Designing a nanobody against a Rhodanobacteraceae DUF3247 family protein

The target, a DUF3247 family protein: MGRIAEKVYTDPRDVARLERFVEELAINARVRVHTTSGVVEGVVMVTPTVQVFRDAADNEGINGTVKLEDARQPGWSGLVWLGDIERVEHLDSVTIGATRA

The starting nanobody: EVQLVESGGGLVQPGGSLRLSCAASGFPVSKYTVGWFRQAPGQEREFVALITAGWGRTDYSDSAKGRFTISRDNAKNTVYLQMNSLKPEDTGVYFCAALRYMFPRYEPEDYDYWGQGTQVTVSS

Backbone model:
Amino acid sequence: MGRIAEKVYTDPRDVARLERFVEELAINARVRVHTTSGVVEGVVMVTPTVQVFRDAADNEGINGTVKLEDARQPGWSGLVWLGDIERVEHLDSVTIGATRA
Amino acid sequence: EVQLVESGGGLVQPGGSLRLSCAASGFPVSKYTVGWFRQAPGQEREFVALITAGWGRTDYSDSAKGRFTISRDNAKNTVYLQMNSLKPEDTGVYFCAALRYMFPRYEPEDYDYWGQGTQVTVSS
Repeated sequence: MGRIAEKVYTDPRDVARLERFVEELAINARVRVHTTSGVVEGVVMVTPTVQVFRDAADNEGINGTVKLEDARQPGWSGLVWLGDIERVEHLDSVTIGATRA
Repeated sequence: EVQLVESGGGLVQPGGSLRLSCAASGFPVSKYTVGWFRQAPGQEREFVALITAGWGRTDYSDSAKGRFTISRDNAKNTVYLQMNSLKPEDTGVYFCAALRYMFPRYEPEDYDYWGQGTQVTVSS
């Protein structure tokens, strides 16, 4: 059993949408991400990529995750599925403090 | 429309247990971070426990760790707080609160929706 996702995408328009989100989520970007599960603001920890997943019905398609770190609570991070993203806002240029976040 | 209703409070002896329930209506509870807060007379509301939207990760105040367990039942749209080894210091009104945000937040002013509270009294 390979990578598992609740949702997978095969329509080229959906795939293009996921790839656009990848482009918006550069490492260290400070973003507000609006998702089907709520809103999250954070710093992108790892540049996301799209990958092949299978859903619960064993359908194959693509999705991806982005790892965000909470700006108010360093060390607290979570994964957001690219397919769940409705839109991304950039919250100004990220200013990295004296030490690497 | 969006409502939270706490239940399960009461009078209990030190060392006893209670299970609080926070029944949500008007929204799927899994899409909100739900926190439990308590307020003793003359004091501000203080954080007790939370469970995050989506991910379902939990966190606890120092006084609650090891004694209290927060959980979520999506089928019943309800969040629970199991409170064991209760002490007189746990006495207060317990509130559940909800916030449509996926990272944990610990301050009462971060939360948008509140229940009416349920009284917990731990007395010898």

The site comprises target strand residues T35, G38–E41, L68–D70 and W76–V80, with loop residues T36, S37, R72 and Q73. Below, residues belong to the nanobody unless assigned to the target, and numbering is sequential, with no antibody scheme.

All structures and binding effects here are computed estimates that only experiments could confirm. Each variant is built on and compared with the reference, the best design so far, and its changes are kept only if it becomes the new reference.

1. Which better describes the K31S, R57M variant: a stronger binder than the starting design, or a weaker one? A stronger one, by prediction, and it becomes the reference. In CDR1, K31 only grazes target T36 and S37, whereas serine hydrogen-bonds to the backbone of target T36. In CDR2, methionine keeps arginine's packing on target W76 but gives up a hydrogen bond to the target's S77 backbone. Nanobody R100, M102 and P104 also gain contacts. Neither change can be credited alone.

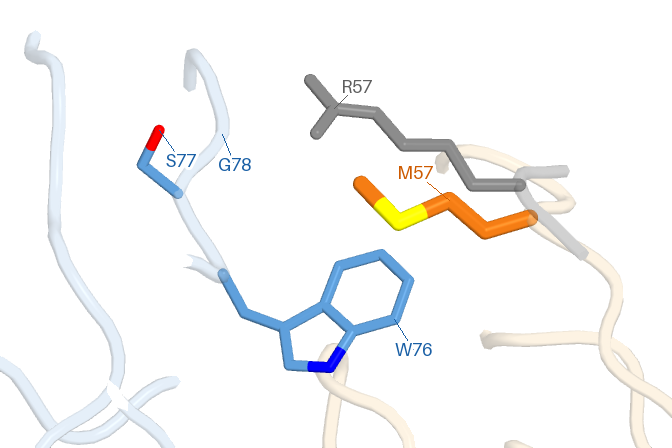
R57M beside target W76, S77 and G78, with the old side chain gray, the new one orange and target residues blue. Each close-up shows one of several predicted models, with close polar atoms joined by dashes; the text counts only contacts that most of the models share.

2. Is M102L harmful or helpful? Very harmful, the prediction suggests. This CDR3 methionine lies along target S37 through V40 and forms a backbone-to-backbone hydrogen bond with target V39. With leucine, no reliable bound arrangement emerges. Both are hydrophobic, so methionine's flexible, unbranched shape may be what matters.

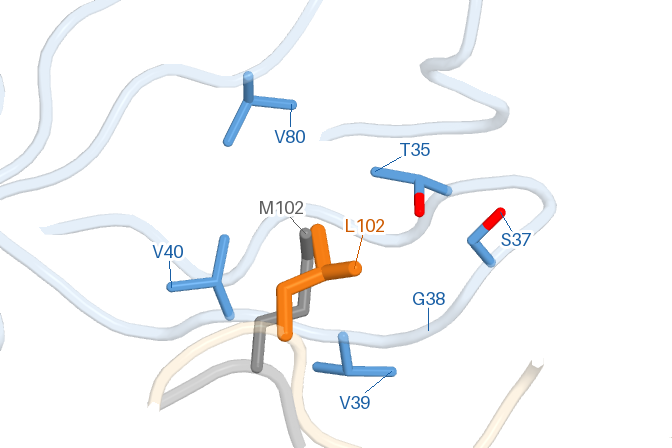
M102L with target S37, G38, V39 and V40.

3. How would S31K and A53G change the binder's engagement with the target? They weaken predicted engagement. Lysine keeps the hydrogen bond to target T36 and adds packing, while glycine in CDR2 drops a faint contact with target S37. Elsewhere, M102 leaves target V40 and P104 loses its backbone hydrogen bond to target Q73, which may outweigh the added packing.

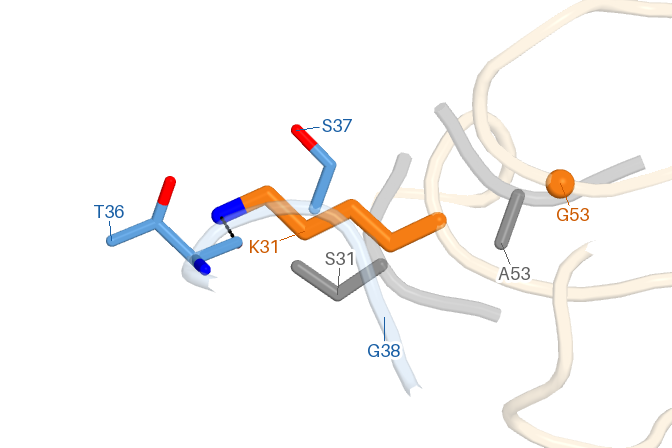
S31K and A53G with target T36, S37 and G38.

4. Is binding lower or higher after S31V, W55A and F103W? Much lower, as modelled, with no dependable placement of the nanobody. Valine lacks serine's hydroxyl, and alanine removes the CDR2 ring that rests on target G78 and L79. Tryptophan may crowd the space that F103 of CDR3 fills among target V40, E69, D70, W76 and S77. Any of these could be responsible.

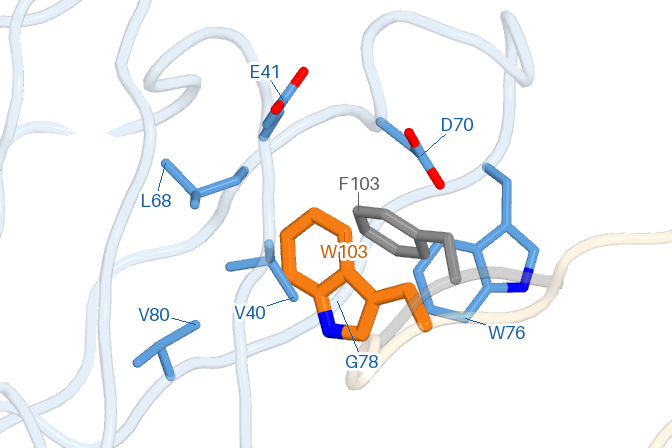
F103W with target V40, D70 and W76.

5. What's the predicted effect of P28A and S31K on binding? Negative. Position 28 in CDR1 makes no lasting target contact either way. Lysine rests against target S37, but the hydrogen bond to target T36 disappears. Both returns to lysine fare worse, which suggests serine suits position 31 better, although neither tests it alone.

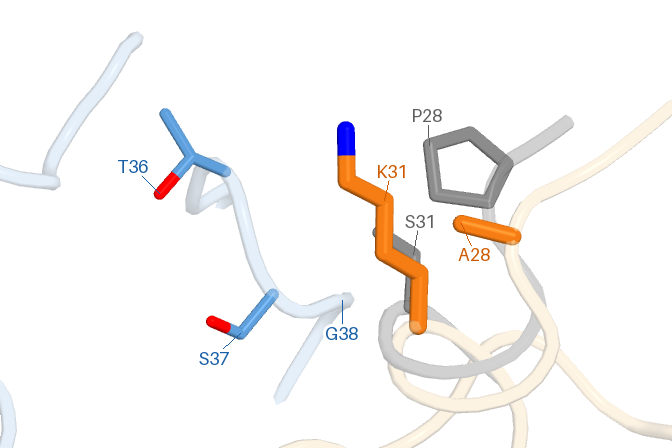
S31K and P28A with target T36, S37 and G38.

6. Suppose someone swaps in S31H, M102I and P104E. Would that be an upgrade for binding? No, a large predicted downgrade, leaving no trustworthy complex. Histidine adds bulk beside target T36, and isoleucine puts a branched chain at the sensitive position 102. Glutamate replaces the CDR3 proline that sits against target W76. Their separate costs are unknown.

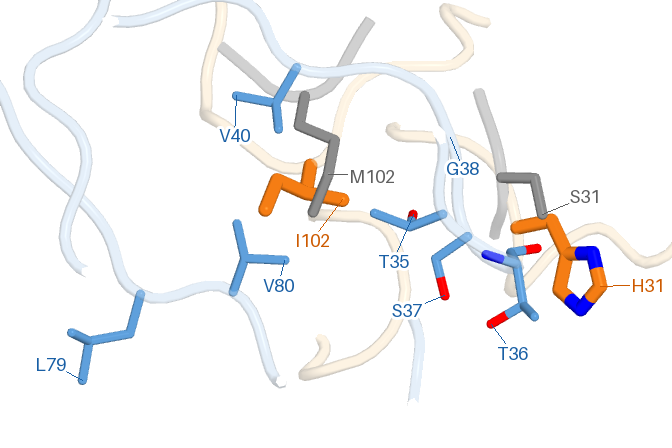
M102I and S31H with target T36, S37, G38 and V40.

7. Is the R100K variant a stronger binder than the reference, or a weaker one? A weaker one, as computed. R100 in CDR3 hydrogen-bonds to the target's T35 backbone and lies against target G38. Lysine merely brushes target V39, and S31 loses its hydrogen bond too. Since the charge is unchanged, arginine's reach and broad hydrogen-bonding group probably make the difference.

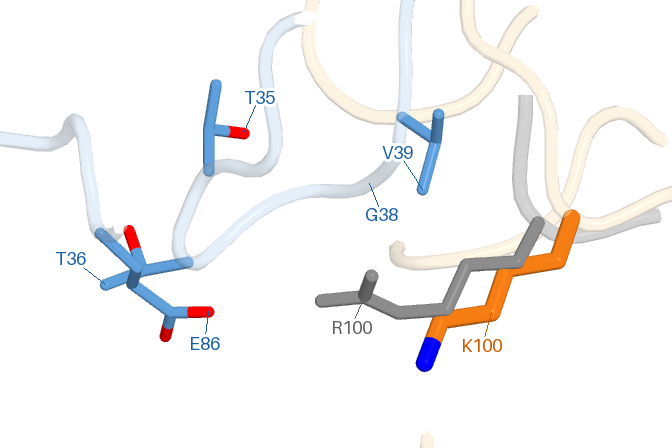
R100K with target T35, G38 and V39.

8. Is G54E harmful or helpful? Harmful to predicted binding, apparently. This CDR2 glycine hardly meets target S37, while glutamate packs against it and hydrogen-bonds to it. However, M102 loses its own contact with that serine, and S31 loses its bond to target T36. The new contact seems to displace more useful ones.

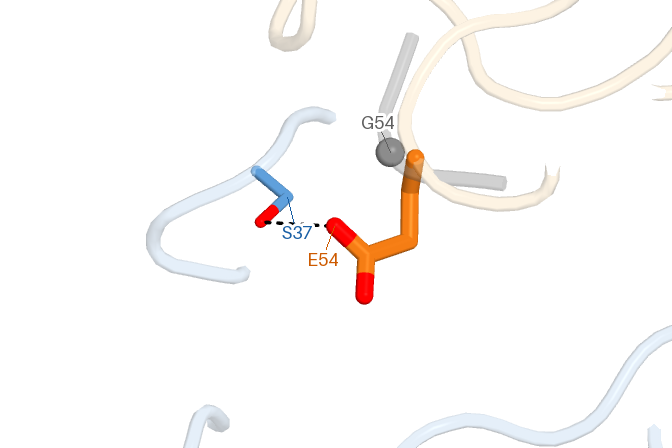
G54E with target S37.

9. How would M102H change engagement with the target? It greatly weakens modelled engagement. Methionine's fit along target S37 through V40 gives way to an uncertain binding geometry. A rigid, polar ring presumably suits this glycine and valine surface less well than a slender nonpolar chain.

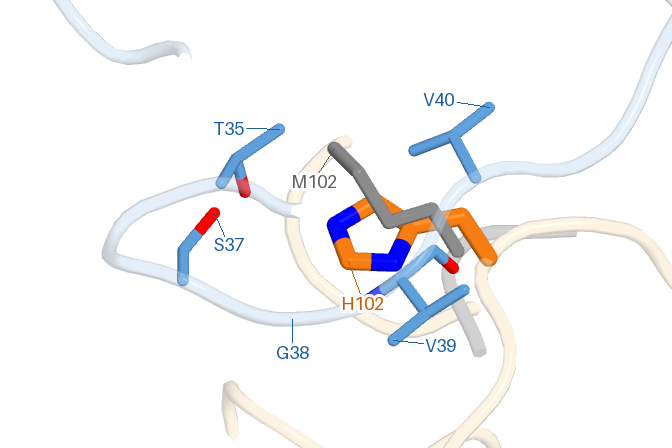
M102H with target S37, G38, V39 and V40.

10. Is binding lower or higher after F103K and R105L? Far lower, by prediction. In CDR3, R105 forms a salt bridge with target D70, whereas leucine makes no stable contact. K103 takes over that bridge and hydrogen-bonds to target Q73 and the target's E41 backbone, but Y101 and P104 lose hydrogen bonds. The new polar contacts seem a poor exchange for the ring and the arginine together.

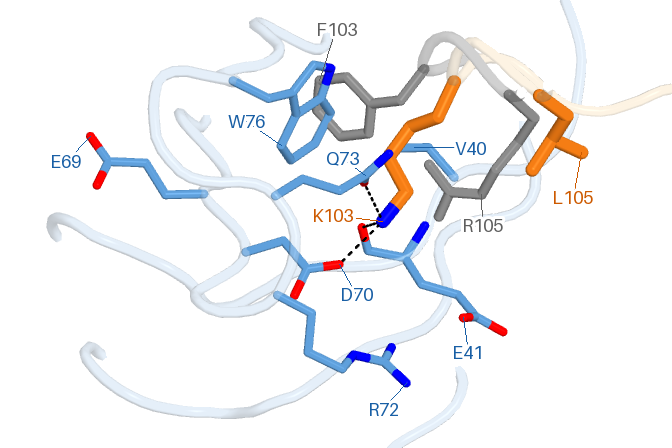
F103K and R105L with target E41, D70, Q73 and W76.

11. What's the expected effect of R100L, P104G and D110S on binding? Strongly negative, and the complex cannot be modelled with confidence. These CDR3 changes remove the arginine that bonds to target T35, the proline against target W76 and the aspartate that pairs with target R72. Glycine may also loosen the loop, but no single cause is isolated.

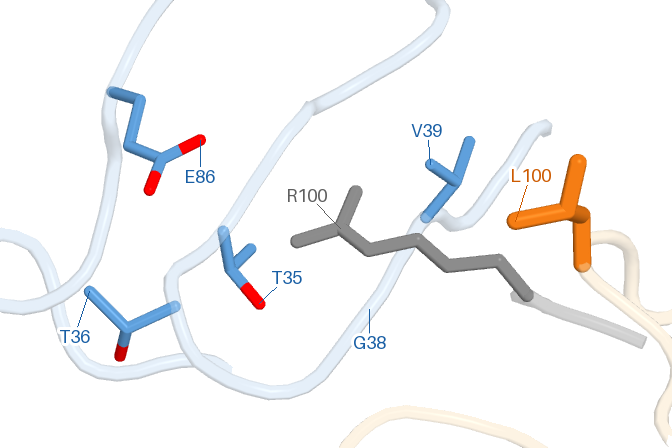
R100L overlaid on the reference pose, with target T35, G38 and V39.

12. Suppose Y101L is swapped in. Would that be an upgrade? Yes, a predicted upgrade, and the new reference. In CDR3, tyrosine contacts target V39, V40 and E41 and hydrogen-bonds to target D70 and the target's E41 backbone. Leucine retains only the packing on target V39 and E41, while W55 gains contact with target V40. A smaller side chain may let its neighbors settle more closely.

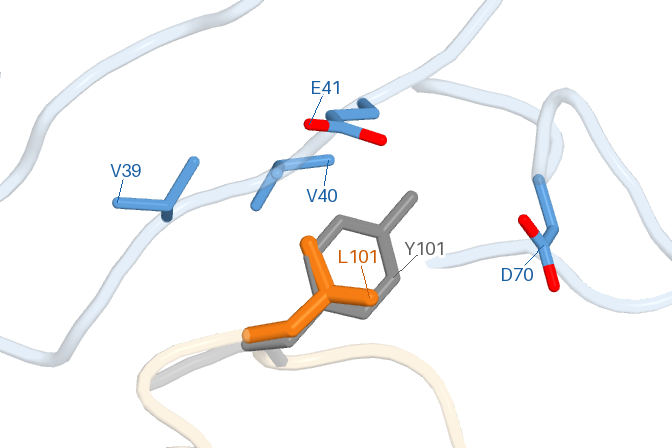
Y101L with target V39, V40, E41 and D70.

13. Which better describes the G54Q, R105K variant: stronger than the reference, or weaker? Much weaker, as modelled, with no convincing bound position. Glutamine adds bulk near target S37, as glutamate does in variant 8. Lysine keeps the charge at position 105 but may not reproduce arginine's geometry against target D70. Either or both could matter.

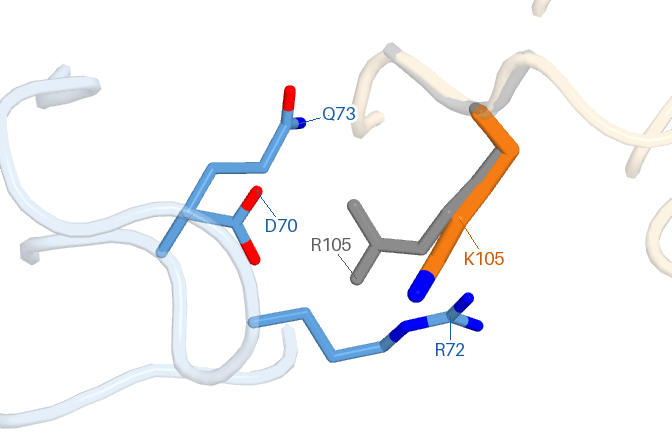
R105K overlaid on the reference pose, with target D70, R72 and Q73.

14. Are W55F, L101F and M102V together harmful or helpful? Severely harmful in the prediction, which yields no credible complex. W55 touches target V40 and G78 and hydrogen-bonds to the target's L79 backbone, and phenylalanine lacks its ring NH donor. Position 101 regains a ring, and valine shortens position 102. Earlier variants make M102V a suspect without clearing the others.

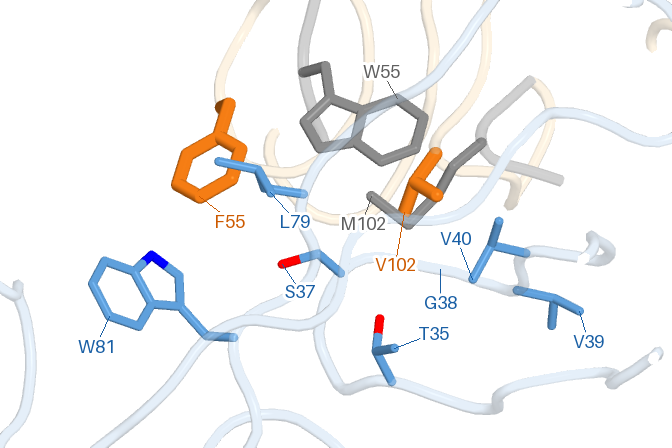
M102V and W55F with target G38, V39, V40 and L79.

15. How would S30T, L101I and Y106I change engagement? They strengthen predicted engagement, and this variant becomes the reference. Position 30 in CDR1 still only skims target S37, I101 keeps leucine's partners, and position 106 in CDR3 loses its contact with target Q73. These local contacts do not explain the gain. It may arise indirectly, since W55 now reaches target V80 and R100 forms a backbone-to-backbone hydrogen bond with target V39.

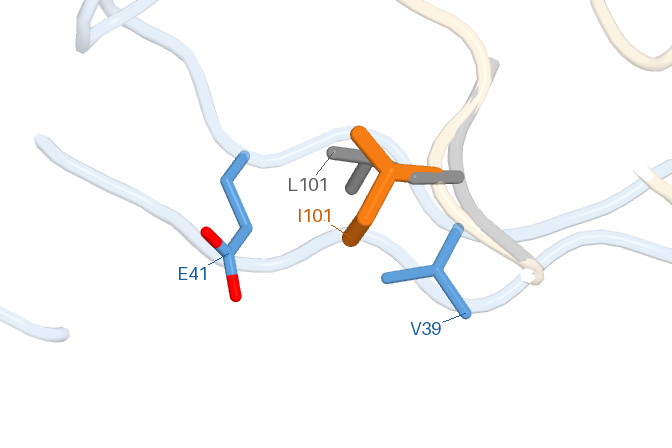
L101I with target V39 and E41.

16. Is binding lower or higher after P104V and R105L? Computed binding is far lower, and the nanobody's placement is unresolved. Valine lacks the ring that proline sets against target W76, and leucine cannot form a salt bridge with target D70. Every variant replacing R105 fares much worse, though each includes another change.

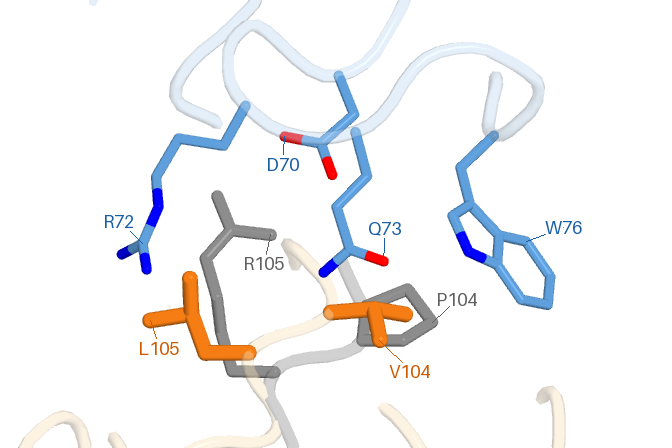
R105L and P104V overlaid on the reference pose, with target D70, R72 and W76.

17. What's the predicted effect of D110E? Neutral, so the reference keeps D110. Both acids form a salt bridge with target R72, whose long, flexible side chain can probably accommodate glutamate's extra length.

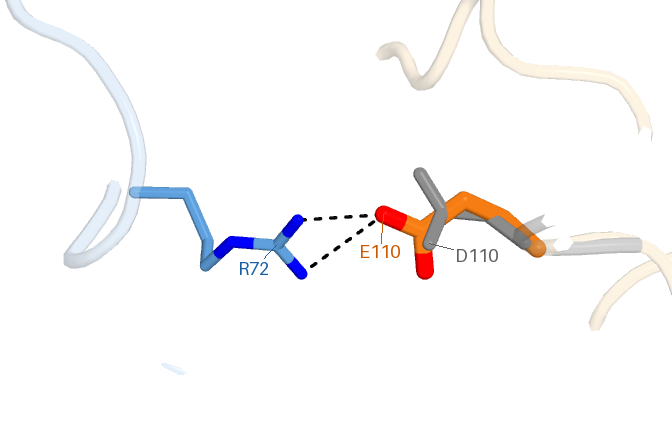
D110E with target R72.

18. Suppose someone swaps in P104S. Would that be an upgrade? No, a predicted downgrade. Serine gains a backbone hydrogen bond to target Q73 but loses proline's packing on target W76. F103 also leaves that tryptophan, and W55 leaves target V80. Proline may both supply a contact and hold the loop in shape.

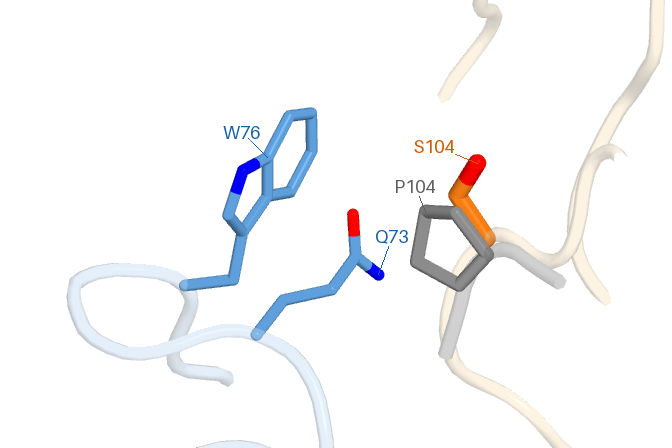
P104S with target Q73 and W76.

The best design overall is variant 15, which carries S30T, K31S, R57M, Y101I and Y106I relative to the start. It is predicted to bind far better than the starting nanobody, through a confidently modelled interface.

Its sequence: EVQLVESGGGLVQPGGSLRLSCAASGFPVTSYTVGWFRQAPGQEREFVALITAGWGMTDYSDSAKGRFTISRDNAKNTVYLQMNSLKPEDTGVYFCAALRIMFPRIEPEDYDYWGQGTQVTVSS

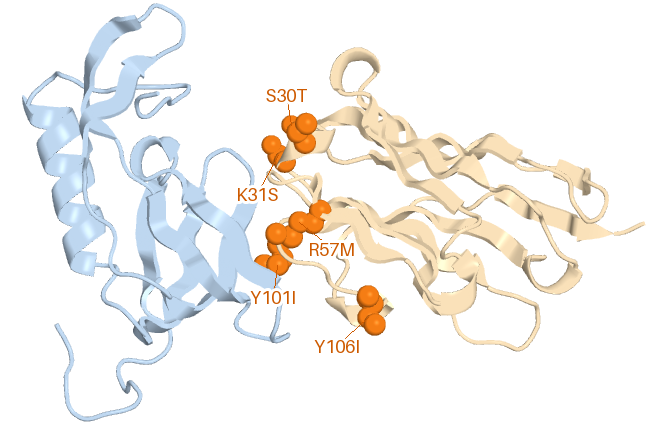
The whole final complex, with the target pale blue, the nanobody pale orange and side chains that differ from the start as orange spheres.

Against this target, the predictions favor a largely nonpolar core built from CDR3 and CDR2. Along target S37–E41, they prefer flexible, unbranched methionine at nanobody position 102 and an aliphatic residue at 101. F103, P104, M57 and D59 gather around target W76, with proline preferred at 104, while W55 covers target V40 and G78–V80. The case for keeping the aromatic rings of W55 and F103 rests on their contacts and on combined changes.

Around that core, the predictions favor arginine at 100 for the target's T35 backbone, probably arginine at 105 for target D70, and either acid at 110 for target R72. Small residues seem best near target T36 and S37: glycine at 54 and probably serine at 31. The predictions argue against replacing M102, treating lysine as equivalent to arginine, or adding a hydrogen bond at the expense of neighboring packing.